# Designing a minibinder against RuvA

The target is Holliday junction branch migration complex subunit RuvA, from Actinomycetaceae.

Target sequence: MIASIRGTVSRITTTFAVVEVGGWGVKVFATPDTLSRLREGAEAFLYTSLVASRDDLPSLYGFSEADERDVYEIMQTVSGIGAKVALTLLSVHTPNALRAAVQSKDEAALTRVPGIGKKSAQRIILELGNKLGPAPVAAGEAASPEADPSAVVAGLVGLGWKESDAVAAYEEARTQIPQGTVAQLLRASLQVLGARR

Starting binder sequence: SNFISPAARRALIRNAPRARLEGMEEVLSLMIEEVEEMLADPEVDEDDREYYRRLKREIRMMRREVREERRERAEEDQ

Every structure and every effect on binding described here comes from computation, not measurement.

## The edges of the interface

The first mutant combines L12E, V35L and D48N in the binder, and predicted binding is greatly reduced. No reliable pose emerges, so only the old contacts offer clues. L12 grazes target A154, V157 and G158, V35 grazes target L190, and D48 forms a salt bridge with target R197. Placing a charge by a nonpolar patch while removing one from an ion pair could be costly. The starting design remains the current lead.

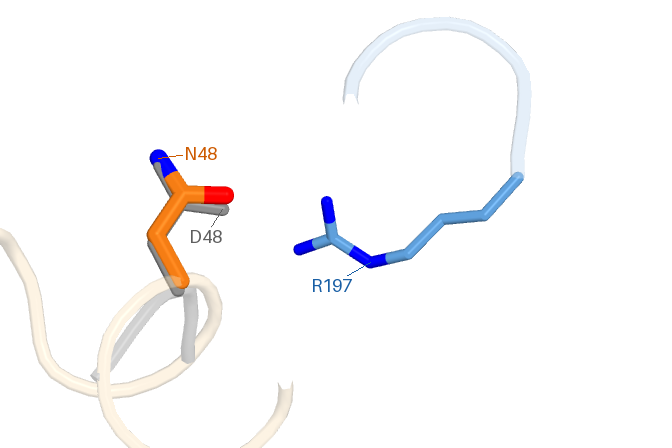
D48N near target R197, overlaid on the earlier pose, with the old side chain gray, the new one orange and target residues blue. The close-ups each come from a single predicted structure, whose polar contacts are dashed; a bond that most other predictions lack is treated as absent in the text.

With L12Y, R18L and E34Q, predicted binding is improved. Y12 rests against target A154, V157 and G158 and hydrogen-bonds to the backbone of A154. These small residues plausibly leave room for a ring. Q34 still lies against target A183 and R187 but gives up the salt bridge to R187, and position 18 has no lasting contact before or after. Tyrosine is the likeliest contributor, though it is not tested alone. All three substitutions enter the current lead.

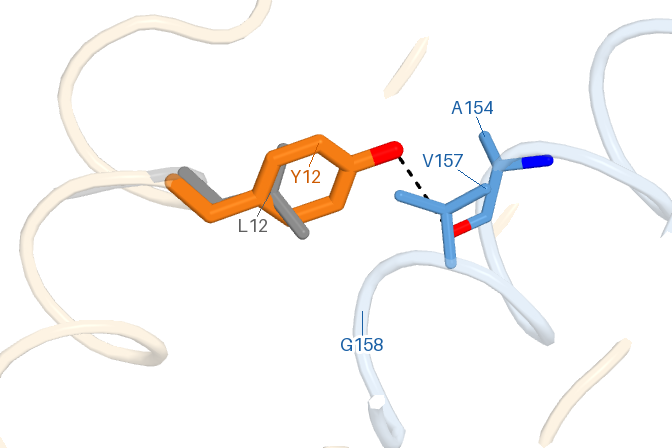
L12Y beside target A154, V157 and G158, with the old binder overlaid on the new pose.

## The hydrophobic center and its rim

The mutant carrying L30V, I59L and M62L ranks far worse and cannot be placed with confidence. In the current lead, L30 covers target V182 and L186, I59 meets target L159, and M62 meets both G158 and L159. All the replacements are hydrophobic, which suggests that length and branching matter too.

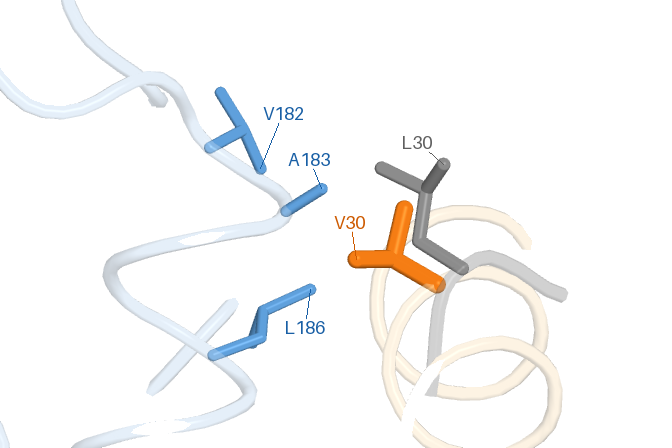
L30V near target V182, A183 and L186, overlaid on the earlier pose.

R9K, E37A and Y51F together score far below the current lead, with no dependable pose. Alanine cannot keep the salt bridge from E37 to target R187, possibly the last charge pairing there now that position 34 is neutral. Y51, which lies against target G194 and R197, also loses its hydroxyl, while R9 only brushes target G158.

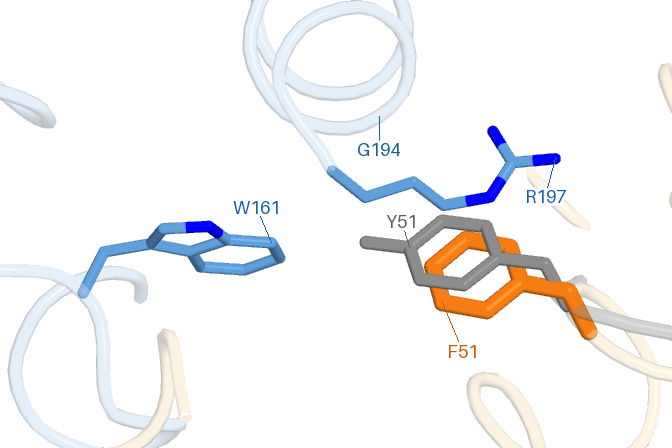
Y51F among target W161, G194 and R197, overlaid on the earlier pose.

Under M24Q, L30F and D47I, the modelled interaction gets much weaker and its geometry is uncertain. Glutamine brings a polar amide where M24 touches target A154, and phenylalanine may be too bulky for the place L30 fills against target V182 and L186. D47 makes only glancing contact with target R197.

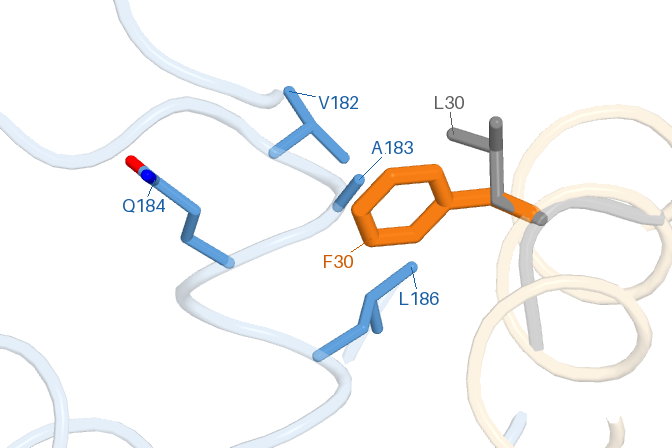
L30F near target V182, A183, Q184 and L186, overlaid on the earlier pose.

Next come Q34M, L55W and I59V, which rank far worse and yield no trustworthy complex. Q34 sits against target A183 and R187, L55 against target W161, and I59 against target L159. Tryptophan could crowd its neighbor while valine leaves a gap, but these effects cannot be separated.

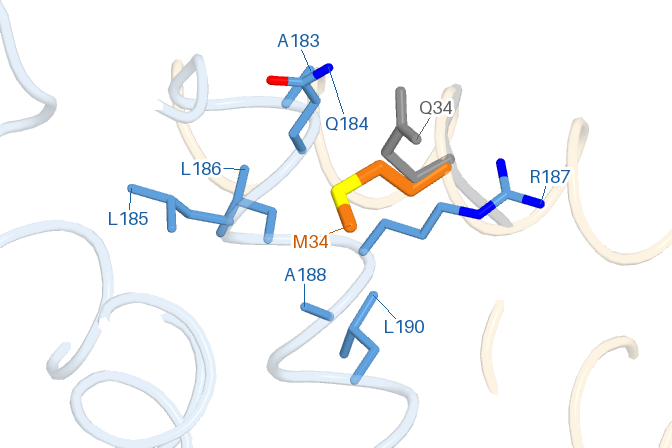
Q34M beside target A183 through A188 and L190, overlaid on the earlier pose.

Predicted binding is also sharply reduced by L30K, L55H and M62I, with no convincing placement. Lysine brings a charge to the nonpolar target V182 and L186, and histidine puts a polar ring beside target W161. Isoleucine may lack the reach of M62 toward target G158 and L159.

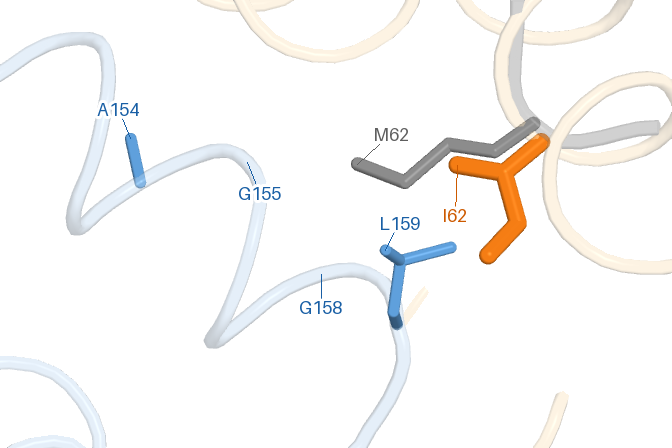
M62I near target A154, G155, G158 and L159, overlaid on the earlier pose.

With L30I, M38I and E58Q, the modelled interaction gets stronger. I30 keeps target L186 and trades V182 for A183. I38 keeps target R187 and Q191 but lets go of L190, and position 58 still only skims target L159. Elsewhere, binder I4 gains contact with target G160. The contacts do not clearly explain the gain, although isoleucine preserves the size and nonpolar character of L30, unlike the earlier replacements. This mutant becomes the current lead.

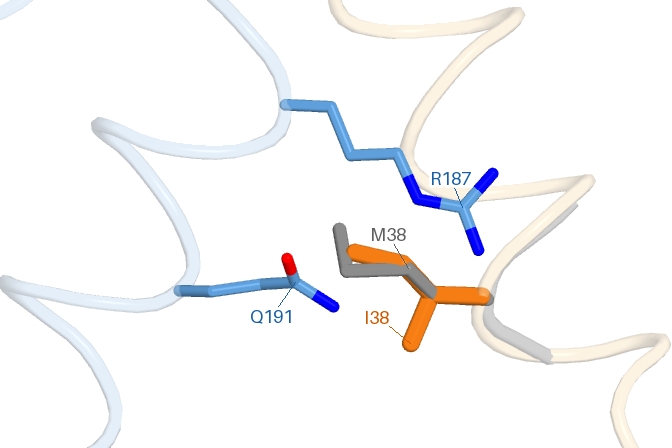
M38I beside target R187 and Q191, with the old binder overlaid on the new pose.

## The surface around target A154

A mutant with R9T, R20L and M24W scores far below the current lead. T9 loses the faint contact with target G158, and L20 still meets target A154. W24 touches target A154 and G155 and hydrogen-bonds to the A154 backbone. However, the pose shifts: binder Y12 loses its own bond to that backbone, and binder I4 loses both packing and a backbone hydrogen bond with target L159. The large ring may gain its contacts at the expense of existing ones.

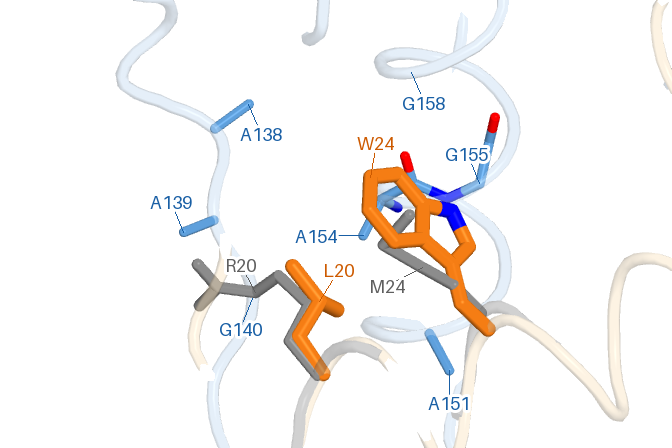
R20L and M24W with target A138 to G140, A151, A154, G155 and G158, the old binder overlaid on the new pose.

A19G, R20M and E26R give a mutant that ranks better. Where R20 touches only target A154, M20 spreads across S150, A151 and A154. A flexible, uncharged chain plausibly suits this shallow surface. Positions 19 and 26 have no persistent target contact in either form, though they could act through the binder's own helix. The current lead takes on all three substitutions.

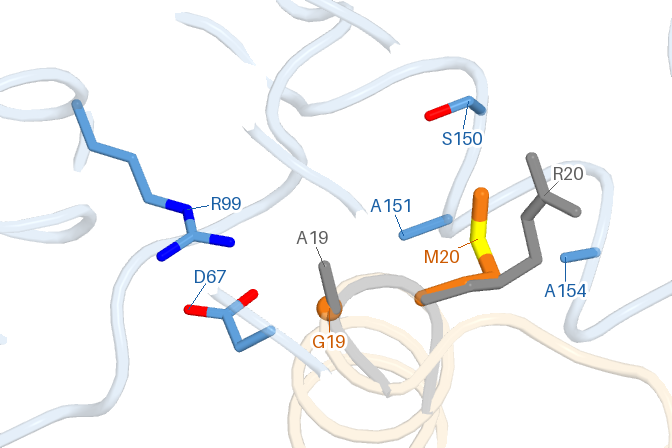
R20M and A19G with target D67, R99, S150, A151 and A154, the old binder overlaid on the new pose.

## The binder's second helix

When V27A, V35L and E76Q are combined, predicted binding is greatly reduced and the pose is unresolved. V27 nestles among target A151, V152 and L186, bridging two target helices, so alanine probably leaves a hollow. V35 is only marginally in touch with target L190, and E76 has no stable target contact.

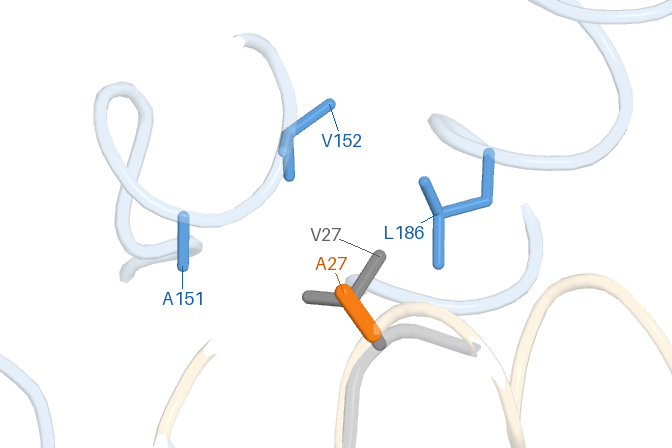
V27A near target A151, V152 and L186, overlaid on the earlier pose.

V35L, I38L and Q58E score below the current lead. L35 now presses against target L190, so leucine can fit here and is unlikely to be the sole cause of the earlier lost poses. L38 keeps target R187 but loses Q191, and E58 still grazes target L159. Elsewhere, binder Q34 hydrogen-bonds to target R187, the backbone of binder D47 bonds to target R197, and binder L55 reaches target L190. Added contacts evidently need not improve a prediction, and these leave the decline unexplained.

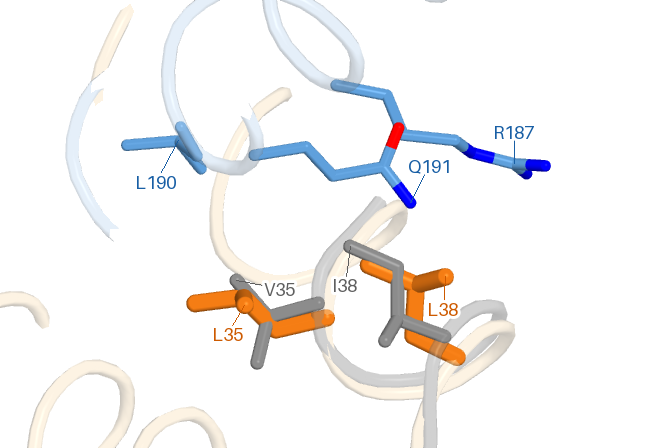
I38L and V35L beside target R187, L190 and Q191, with the old binder overlaid on the new pose.

The modelled interaction gets much weaker with M20Q, V27A and Q34M, and no credible pose is found. Glutamine makes the contact with target S150, A151 and A154 more polar, alanine shortens the reach toward target V152 and L186, and methionine removes the amide beside target R187. V27A and Q34M each recur in a large loss, which casts suspicion on both without isolating either.

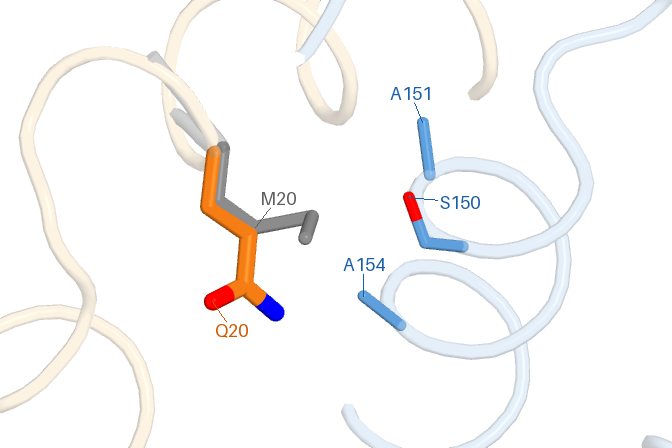
M20Q near target S150, A151 and A154, overlaid on the earlier pose.

## The binder's N-terminal region and the flanking contacts

The mutant with F3I, Y12R and M24Y ranks worse. I3 loses a light touch on target L159. R12 only skims target V157 and G158, without tyrosine's hydrogen bond, and Y24 meets target G158 instead of A154 and G155. Binder L28 and M31 gain target L159, and M31 also gains G155, but binder M20 loses target S150 and A154, and binder V27 loses target V152. Coverage around target A154 thins, which may account for the decline.

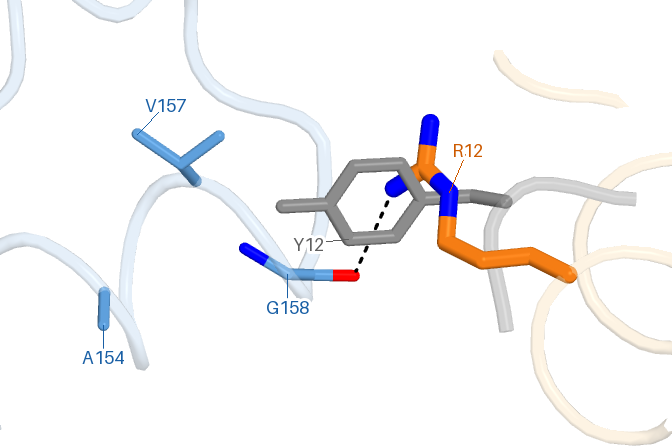
Y12R with target A154, V157 and G158.

Y12F, G23A and R26E leave predicted binding greatly reduced. F12 covers the same target A154, V157 and G158, but has no hydroxyl to bond to the A154 backbone. Position 23 still brushes target A151, E26 brushes target S144, and binder M24 loses target G155. The hydroxyl therefore looks important, although the accompanying substitutions may share the blame.

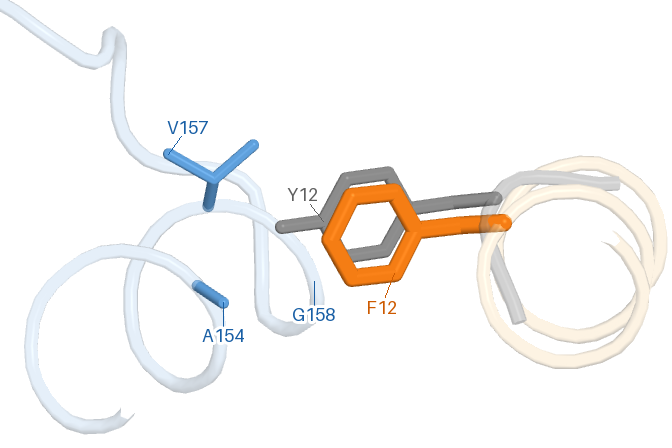
Y12F with target A154, V157 and G158.

R9E, D48N and Y51F score far below the current lead. N48 reduces the salt bridge with target R197 to a hydrogen bond. F51 retains target G194 and R197 and adds W161, while E9 still grazes target G158. Binder I4 loses its packing and backbone hydrogen bond with target L159, and binder M24 loses target G155. Weaker anchoring at R197 and L159 is a plausible explanation.

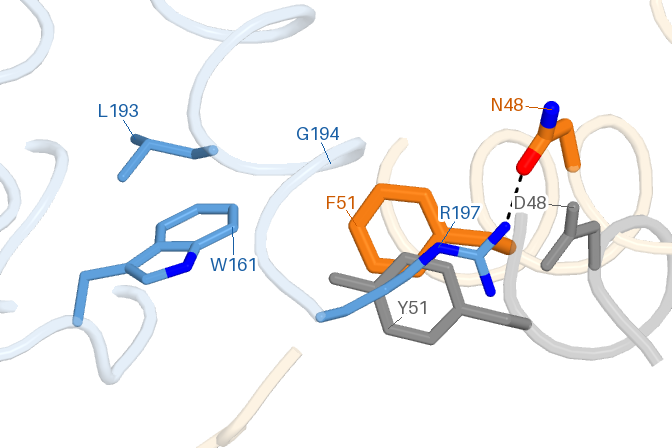
Y51F and D48N with target W161, L193, G194 and R197.

With L18A, M24D and I38R, the mutant ranks far worse and has no reliable pose. Aspartate brings a charge to where M24 covers target A154 and G155. Arginine replaces the I38 contact with target R187 and Q191 and could be repelled by R187. L18 has no regular target contact to lose.

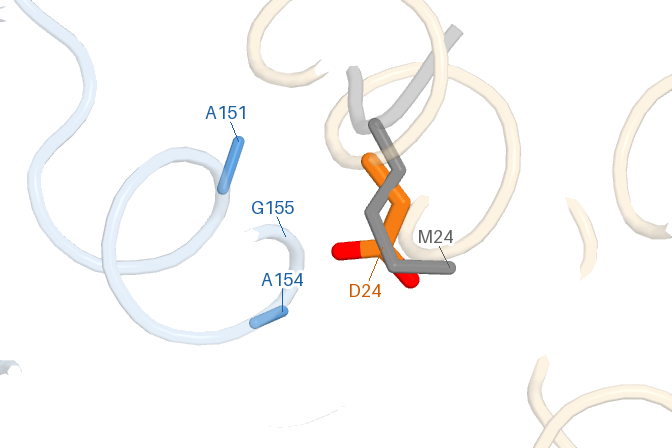
M24D near target A151, A154 and G155, overlaid on the earlier pose.

## The whole interface

The best design overall carries L12Y, R18L, A19G, R20M, E26R, L30I, E34Q, M38I and E58Q. It ranks far better than the start, and its predicted interface is confident.

Final binder sequence: SNFISPAARRAYIRNAPLGMLEGMERVLSIMIEQVEEILADPEVDEDDREYYRRLKRQIRMMRREVREERRERAEEDQ

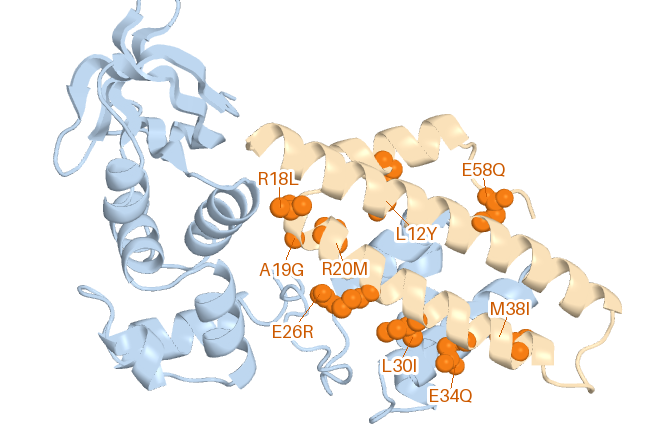
The final complex, with the target pale blue, the binder pale orange and side chains that differ from the start as orange spheres.

The predictions favor a closely fitted hydrophobic center, though the grouped substitutions make each preference an inference. Binder V27, I30 and M31 surround target L186, while binder L55, I59 and M62 cover target W161 and L159. Over the small residues around target A154, the favored binder side chains are methionines at 20 and 24 and a tyrosine at 12, whose ring and hydroxyl both find partners. Binder I4 holds target L159 through packing and a backbone hydrogen bond.

At the rim, the predictions favor acidic binder E37 and D48 opposite target R187 and R197, supported by binder Q34 and I38 at the former and Y51 at the latter. They argue against charges at binder positions 12, 24, 30 and 38, large rings at 24, 30 and 55, smaller side chains at 27, 30 and 59, and new contacts that displace the hydrogen bonds to the target backbone.